# Designing a minibinder for a bacterial cytidine deaminase

The target is a bacterial cytidine deaminase: MLEERQRLLVDMARDAIRTRYSAGRHHVGCALVTRSGRIYTGVHLECTIGRITVCAEAVAIGAAATAGDAASIAAIVAVRQQGPDDPEPRIVSPCGMCREMIADYAPDAEIIVPGPDGARIASVQTLLPERYSRS

The starting minibinder: QEEEWYLYKLKFEYQGKEATIYFQALFKNDKIVDYNIIMMIGIDDAKMKVTLKKEGDKKYLLIDLEFSDGETKTFKSYKGYKVIQ

Modelled complex:
């Protein structure tokens, strides 16, 4: 069950995508919070060439990085909006590429993901077991 | 003391429609040292000035907004939210 601070972060992710929803371009919103409490948001970027589509998490992490704040990410969540009138964009798990980015930039962050009672908190270690390395 | 960010949400009517602004303010030693708008919903643009005020033993933020058409609105906010533990 989510704490109030975590529900606020989900609400921020929902409002981020609601204000920018665009069929075929923006369907997913993300919010993250740093250890100092600063919030960054992002929306996913759908592209004609699907392999260069950018996850909302990558956009939000990029905003934090541009601000010099990516090393301190404490929590992150993404939500998907089903259509322009979706009243409650649903929490989604990060895709595999975003799990790799979170492992690199925010290995200790709480990741809000779907759960049996709506949502749960995961670590990137549980979402990306036996992570690839060149050792 | 360390710097801490607090979240603020303003809901109001603008041009006959509901508008919302989320902003954060950074506090250090009882002073605002930075602030920024995170999102605007229902409005395209606004300039914001945030000032920390004290009246008696109460502290609050005075938020002055100026919209692109020159209209202004002023708000008092006594409560910010922490999004971090």
């Amino acid at each position: 069950m989510l704490e109030e601070r975590q529900r606020l972060l989900v609400d921020m992710a929902r409002d981020a995508i609601r204000t920018r929803y665009s069929a075929g371009r923006h369907h997913v919103g993300c919010a993250l919070v740093t250890r100092s409490g600063r919030i960054y948001t992002g929306v996913h970027l759908e592209c004609t060439i699907g392999r260069i589509t950018v996850c909302a998490e990558a956009v939000a992490i990029g905003a934090a990085a541009t601000a010099g704040d990516a090393a301190s990410i404490a929590a992150i969540v993404a939500v998907r909006q089903q259509g322009p009138d979706d009243p409650e964009p649903r929490i989604v798990s990060p895709c595999g590429m975003c799990r790799e980015m979170i492992a690199d930039y925010a290995p200790d962050a709480e990741i809000i993901v779907p759960g049996p009672d709506g949502a749960r908190i995961a670590s990137v270690q549980t979402l990306l077991p036996e992570r690839y390395s060149r050792s | 003391q360390e710097e801490e960010w607090y979240l603020y949400k303003l809901k109001f009517e603008y041009q006959g429609k509901e508008a919302t602004i989320y902003f954060q303010a950074l506090f250090k030693n009882d002073k605002i040292v930075d602030y920024n708008i995170i999102m605007m919903i229902g409005i395209d643009d606004a300039k914001m000035k945030v000032t920390l005020k004290k009246e008696g033993d109460k502290k609050y933020l005075l938020i002055d907004l100026e919209f692109s058409d020159g209209e202004t609105k002023t708000f008092k906010s006594y409560k910010g939210y922490k999004v971090i533990q």

Every structure and outcome here is a computed prediction, with no binding experiment behind it.

1. Q: Which better describes the binder variant p.Met39Gln: a stronger predicted binder than the starting design, or a weaker one? A: A weaker one. Met39, on the binder's third strand, rests against target Met12, Asp15 and Ala16. Glutamine keeps that packing and adds hydrogen bonds to the target backbone at Met12 and Ala16, so the contacts alone do not explain the decline.

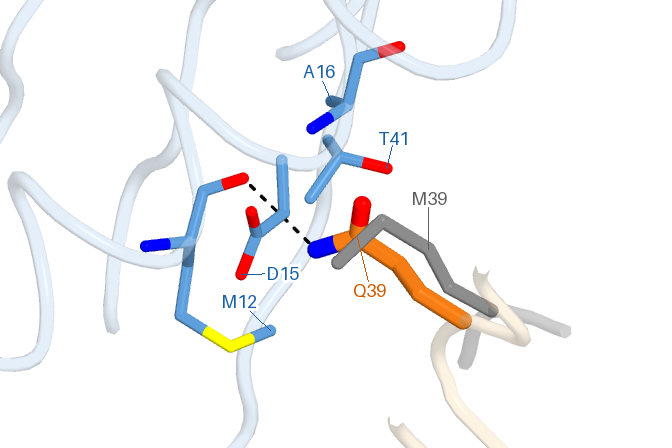
p.Met39Gln near target Met12, Asp15 and Ala16, with the old side chain gray, the new one orange and target residues blue. These views use one predicted model apiece and draw its polar contacts as dashes; only those that persist from model to model count as bonds in the text.

2. Q: Do p.Leu7Gln, p.Tyr22Ile, p.Lys82Ala and p.Gln85Asn together sacrifice predicted binding strength? A: Yes, a great deal. Beforehand, binder Leu7 in the first strand and Tyr22 in the second both cover target Met12, Tyr22 hydrogen-bonds to target Asp15, and the tail's Gln85 leans on target Arg5, which Lys82 only grazes. The variant cannot be placed reliably on the target, so its contacts and the cause remain uncertain.

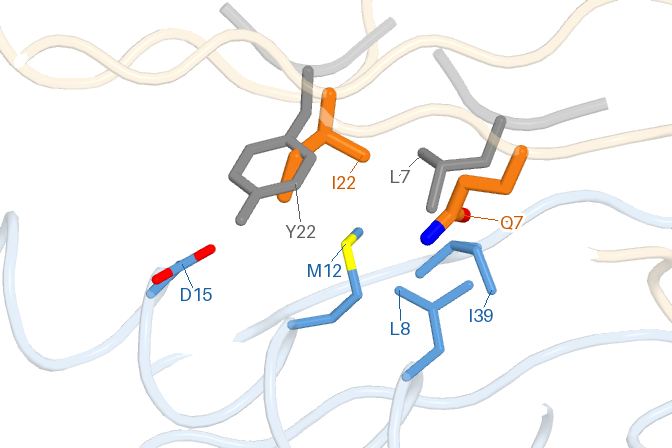
p.Leu7Gln and p.Tyr22Ile with target Leu8, Met12, Asp15 and Ile39.

3. Q: True or false: with p.Tyr22Phe, the binder is no longer predicted to bind as well as the best design so far. A: True, it is expected to bind less well. The ring still lies against target Met12 and Asp15, but the hydrogen bond to Asp15 disappears. Phenylalanine is tyrosine without its hydroxyl, so this is good evidence that the bond contributes.

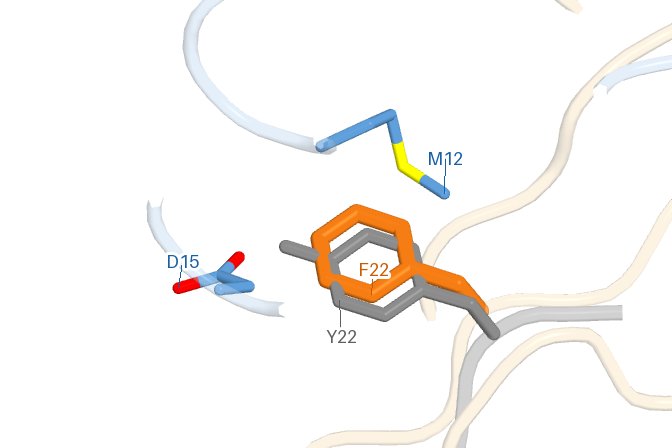
p.Tyr22Phe beside target Met12 and Asp15.

4. Q: Does the p.Ile41Tyr variant retain, exceed or fall short of the predicted binding of the best design so far? A: It roughly retains it, and is not adopted. Like isoleucine, tyrosine at this third-strand position touches target Asp15 and Thr19, and it also hydrogen-bonds to target Arg18. Binder Lys9 and Glu18 gain salt bridges to target Asp11 and Arg18, respectively, while binder Trp5 loses its backbone hydrogen bond to target Ser36. Gains and losses may cancel.

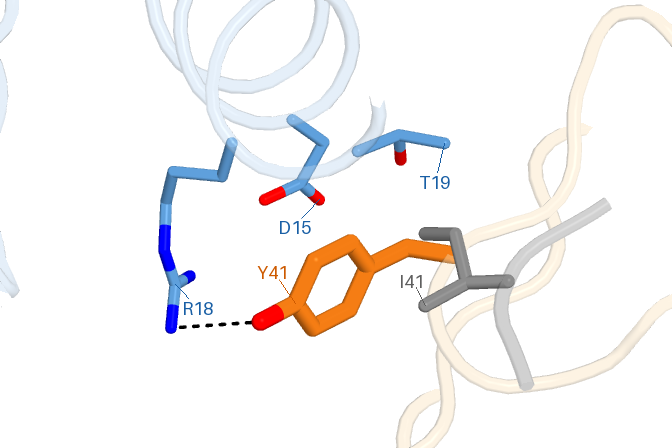
p.Ile41Tyr with target Asp15, Arg18 and Thr19.

5. Q: Is the variant with p.Trp5Thr, p.Ile38Asn, p.Val83Glu and p.Ile84Gln a stronger or weaker predicted binder than the best design so far? A: A weaker one. Binder Val83 had nestled against target Leu9, Val33 and Ile39, and Ile84 against target Arg35 and Gly37; their polar replacements find no lasting contact. The binder's new Thr5 gives up target Arg38, and its Asn38 trades target Met12 for Ile39. Lost hydrophobic packing is a plausible shared cause.

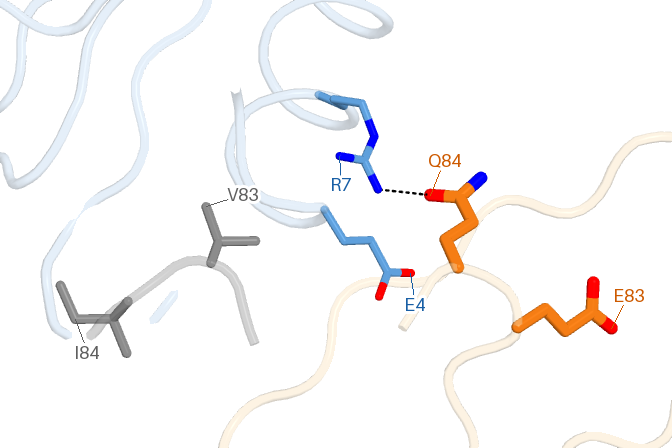
p.Ile84Gln and p.Val83Glu with target Glu4 and Arg7, the old binder superimposed on the new pose.

6. Q: Do p.Tyr22Ile, p.Gln24Phe, p.Ile41Ala and p.Ile84Phe cost the binder predicted strength? A: Yes, heavily, and no trustworthy bound arrangement emerges. Binder Gln24, in the second strand, had hydrogen-bonded to the target backbone at Gly37 and Ile39. Phenylalanine's side chain cannot do that, nor can isoleucine supply Tyr22's hydroxyl. Those losses may matter, but cannot be separated from shrinking Ile41 and enlarging Ile84.

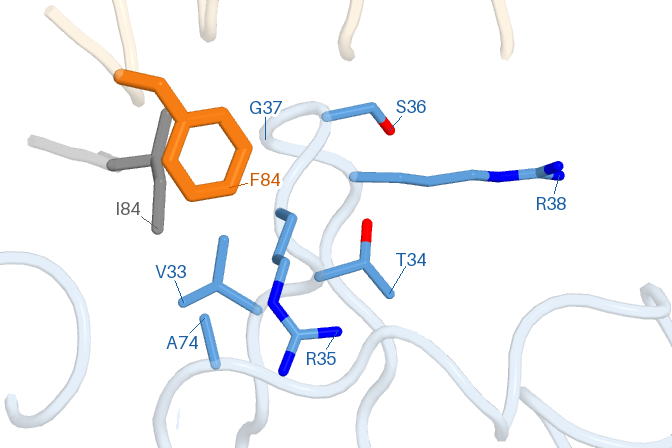
p.Ile84Phe near target Val33, Arg35, Gly37 and Arg38, the variant superimposed on the earlier design's pose.

7. Q: True or false: with p.Asp30Gly, p.Asn36Glu, p.Met39Asp and p.Ile41Val, predicted binding drops below that of the best design so far. A: False; it stays about level, and the starting design remains. Binder Glu36 and Asp39 form salt bridges with target Arg38 and Arg20, respectively. Binder Val41 keeps isoleucine's partners, and loop position 30 stays clear of the target. The new charge pairs may offset losing Met39's packing and Trp5's backbone hydrogen bond.

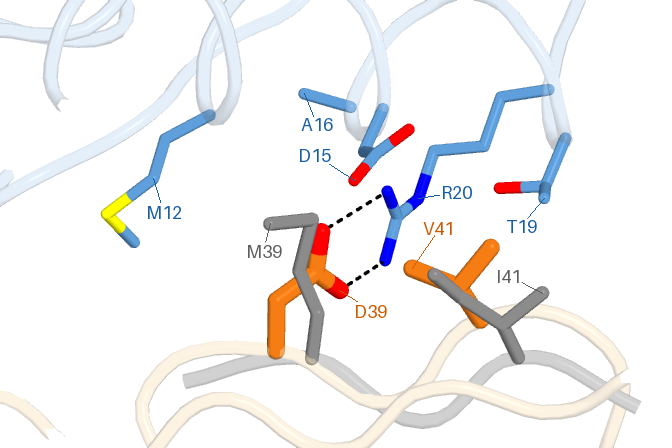
p.Met39Asp and p.Ile41Val with target Met12, Asp15, Thr19 and Arg20.

8. Q: With p.Glu3Asp, p.Tyr22Gln, p.Lys82Leu and p.Ile84Leu, does predicted binding match, exceed or fall short of the best design so far? A: It falls far short. Binder Gln22 preserves the hydrogen bond to target Asp15, so that bond alone cannot secure the interface. Binder Leu84 lets go of target Arg35 and Gly37, and binder Leu7 and Met39 lose hydrophobic contacts. Binder positions 3 and 82 hardly engage either way. No single mutation can be blamed.

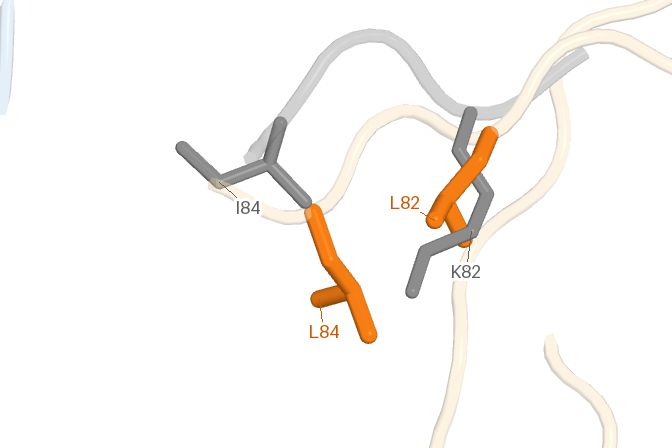
p.Ile84Leu and p.Lys82Leu, the old binder superimposed on the new pose, with no target residue near enough to draw.

9. Q: Do p.Leu7Ile, p.Ile41Glu, p.Val83Ile and p.Ile84Ala make a stronger or a weaker predicted binder? A: A much weaker one. Binder Ile7 keeps leucine's partners, and Ile83 extends to target Arg5 and Leu8. However, binder Glu41 puts a negative charge beside target Asp15, while binder Ala84 and Gln24 both lose hold of target Gly37. Repulsion and a looser grip on the target's strand could both contribute.

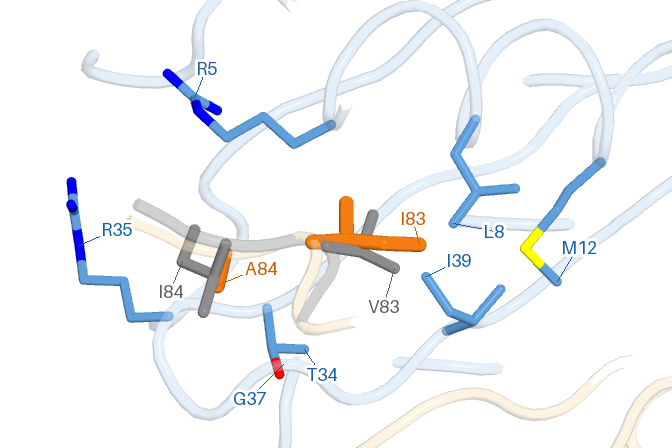
p.Val83Ile and p.Ile84Ala with target Arg5, Leu8, Arg35, Gly37 and Ile39.

10. Q: Is predicted strength sacrificed by p.Trp5Tyr, p.Leu7Tyr, p.Gln24Trp and p.Val83Phe? A: Yes, it declines. Binder Phe83 adds target Arg5 and Leu8 to valine's contacts, and binder Tyr7 hydrogen-bonds to the backbone of target Gly37 but leaves Met12. Binder Trp24 makes none of glutamine's contacts, and Tyr5 loses the backbone bond to target Ser36. The added aromatic bulk apparently does not make up for these losses.

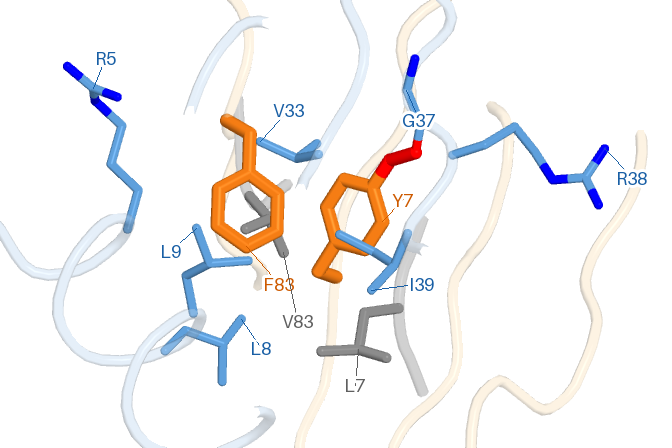
p.Val83Phe and p.Leu7Tyr with target Arg5, Leu8, Leu9, Gly37 and Ile39.

11. Q: True or false: p.Trp5Tyr, p.Gln24Asn, p.Met39Leu and p.Tyr81Phe leave predicted binding below that of the best design so far. A: True, far below. Binder Asn24, one carbon shorter than glutamine, only brushes the target strand and makes neither hydrogen bond. Binder Leu39 scarcely reaches target Met12, and Tyr5 loses target Arg38, although Phe81 adds target Glu4 to its Leu8 contact. Conservative swaps can apparently be costly where reach matters.

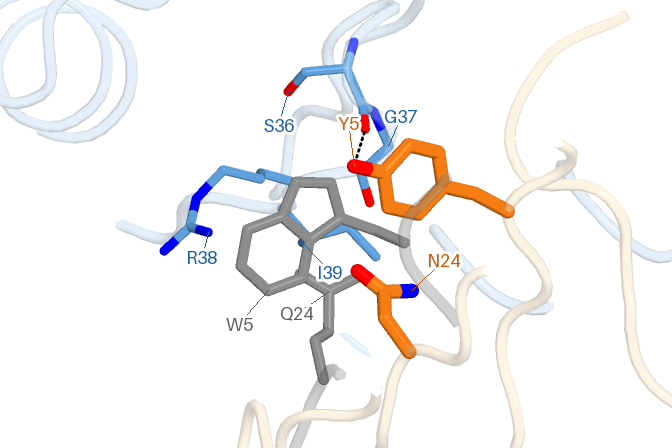
p.Trp5Tyr and p.Gln24Asn along target Ser36, Gly37, Arg38 and Ile39.

12. Q: Does p.Asn36Asp retain, exceed or fall short of the predicted binding of the best design so far? A: It exceeds it and is carried forward. Asn36, on the binder's third strand, only skims target Arg38. Aspartate is nearly the same shape but negatively charged, and forms a salt bridge with that arginine, the likely source of the gain. Binder Ile84 also picks up target Ser36.

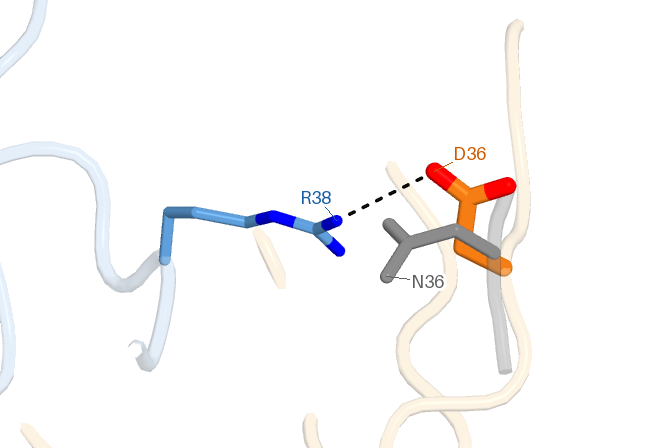
p.Asn36Asp beside target Arg38.

13. Q: Is p.Gln85Ser a stronger or weaker predicted binder than the best design so far, which now carries Asp36? A: Neither; it is about equivalent and is not kept. Serine at the binder's very end still touches target Arg5, while binder Ile84 slips off target Ser36. Glutamine's extra length seems to add little.

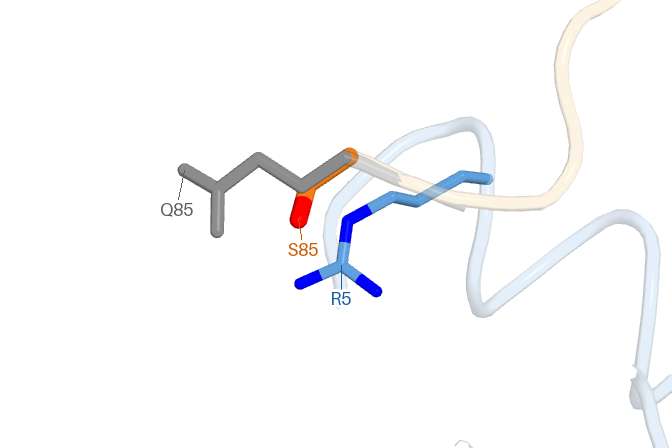
p.Gln85Ser beside target Arg5.

14. Q: Does p.Leu7Asn sacrifice predicted binding strength? A: Yes, it does. Leucine spans target Met12 and Ile39, whereas asparagine touches only Met12. Binder Ile38 shifts from target Met12 to Ile39, and binder Ile84 loses target Ser36 and Gly37. A small polar amide is probably a poor match for these greasy target side chains.

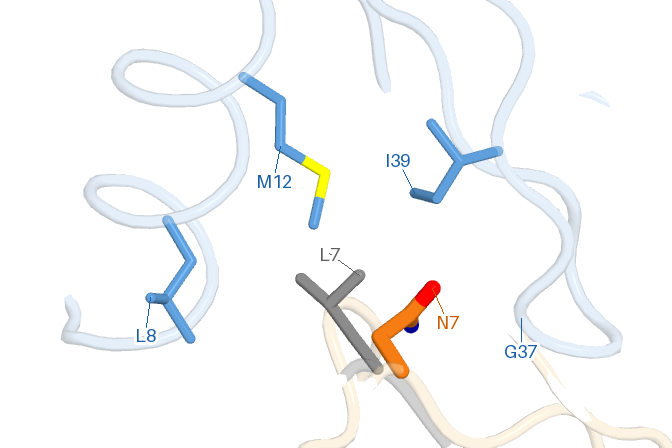
p.Leu7Asn with target Leu8, Met12, Gly37 and Ile39.

15. Q: True or false: with p.Glu4Arg, p.Leu7Glu, p.Tyr22Phe and p.Gln85Pro, the binder is predicted to trail the best design so far. A: True, by a wide margin. Binder Glu7 brings charge to the hydrophobic patch and loses target Met12, Phe22 lacks the bond to target Asp15, and Gln24 loses its bond to target Gly37. Contacts at binder positions 4 and 85 are unchanged. The earlier single mutations make positions 7 and 22 the likeliest causes.

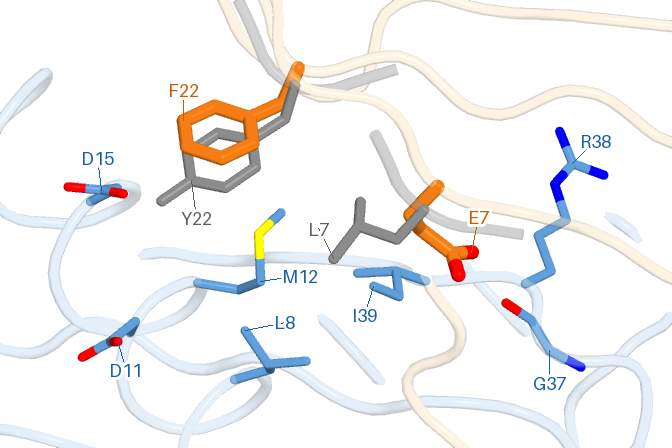
p.Tyr22Phe and p.Leu7Glu with target Met12, Asp15, Gly37 and Ile39.

16. Q: Does p.Ile41Val retain, exceed or fall short of the predicted binding of the best design so far? A: It roughly retains it, and is set aside. The shorter valine keeps target Asp15 but loses Thr19. Binder Trp5 also gives up its backbone bond to target Ser36, and binder Val83 its contact with target Leu9, suggesting some slack in these interactions.

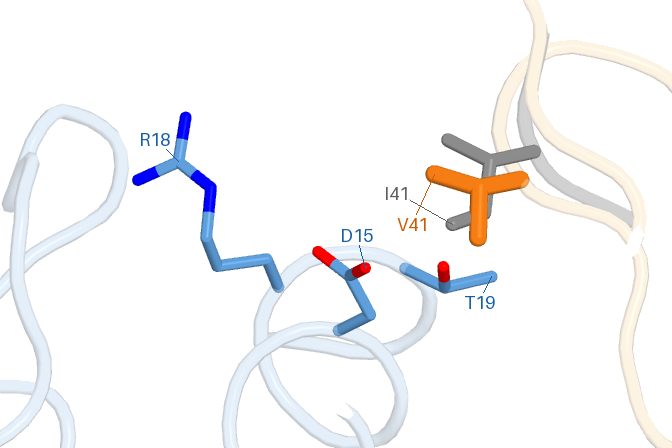
p.Ile41Val with target Asp15, Arg18 and Thr19.

17. Q: Which better describes p.Val83Met: a stronger predicted binder than the best design so far, or a weaker one? A: A stronger one, and it joins Asp36 in the design. Methionine in the binder's tail keeps target Leu9 and Ile39, drops Val33, and reaches Arg5 and Leu8. Its long, flexible side chain probably fits this largely nonpolar surface better, even though binder Trp5 and Ile84 lose target Ser36. Isoleucine and phenylalanine reached similarly far, but only alongside other mutations that may have masked any benefit.

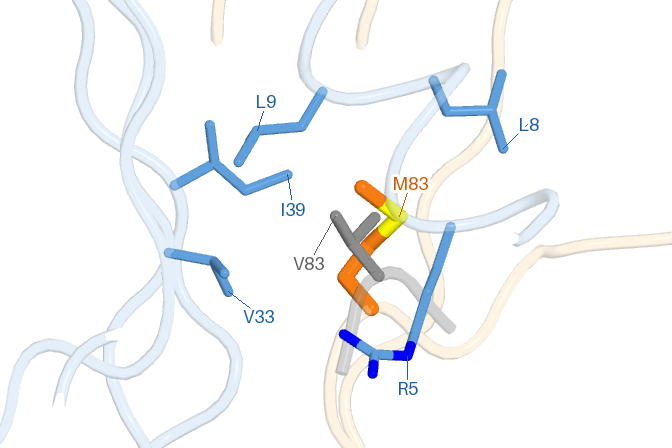
p.Val83Met with target Arg5, Leu8, Leu9, Val33 and Ile39.

18. Q: Do p.Met39Gln, p.Met40Leu, p.Ile41Val and p.Tyr81Val sacrifice predicted binding strength? A: No, it improves, and all are kept. Binder Val81 adds target Arg5 to tyrosine's contacts with Glu4 and Leu8. Binder Gln39 hydrogen-bonds to the backbone of target Met12 but leaves Ala16, Val41 holds only target Asp15, and the previously unengaged position 40 just brushes target Thr19. Alone, in earlier designs, p.Met39Gln hurt and p.Ile41Val was neutral, so the gain may come from the other mutations or from the combination.

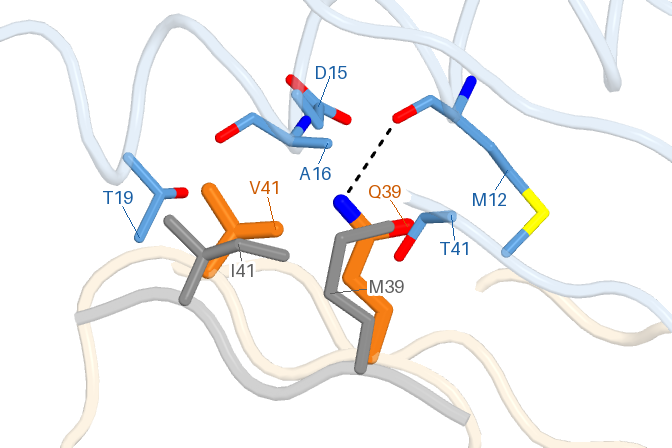
p.Met39Gln and p.Ile41Val with target Met12, Asp15, Ala16 and Thr19.

This last variant is the best overall, with a confidently modelled interface and far better predicted binding than the start. It carries p.Asn36Asp, p.Met39Gln, p.Met40Leu, p.Ile41Val, p.Tyr81Val and p.Val83Met: QEEEWYLYKLKFEYQGKEATIYFQALFKNDKIVDYDIIQLVGIDDAKMKVTLKKEGDKKYLLIDLEFSDGETKTFKSYKGVKMIQ

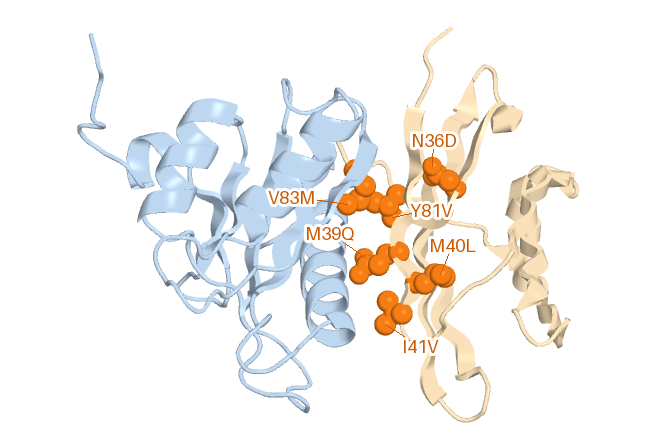
The final complex, with the target pale blue, the binder pale orange and side chains that differ from the start as orange spheres.

The predictions favor a binder that covers the target's hydrophobic patch of Leu8, Leu9, Met12 and Ile39. That means leucine at binder position 7 and a long nonpolar side chain, methionine, at 83, with Ile38 and Ile84 packing nearby. Around the patch, they favor well-placed polar partners: binder Tyr22 for target Asp15, aspartate at binder position 36 for target Arg38, and binder Gln24 for the target backbone at Gly37, though Gln24 was never varied alone. Binder position 41 tolerates valine or tyrosine, position 85 tolerates serine, and the value of glutamine at 39 appears to depend on context.

The predictions argue against a small polar residue at binder position 7 and against removing Tyr22's hydroxyl. More tentatively, since the evidence comes from combined mutations, they disfavor charge at binder positions 7 and 83, an acid at 41 beside target Asp15, and replacing binder Gln24 or Ile84.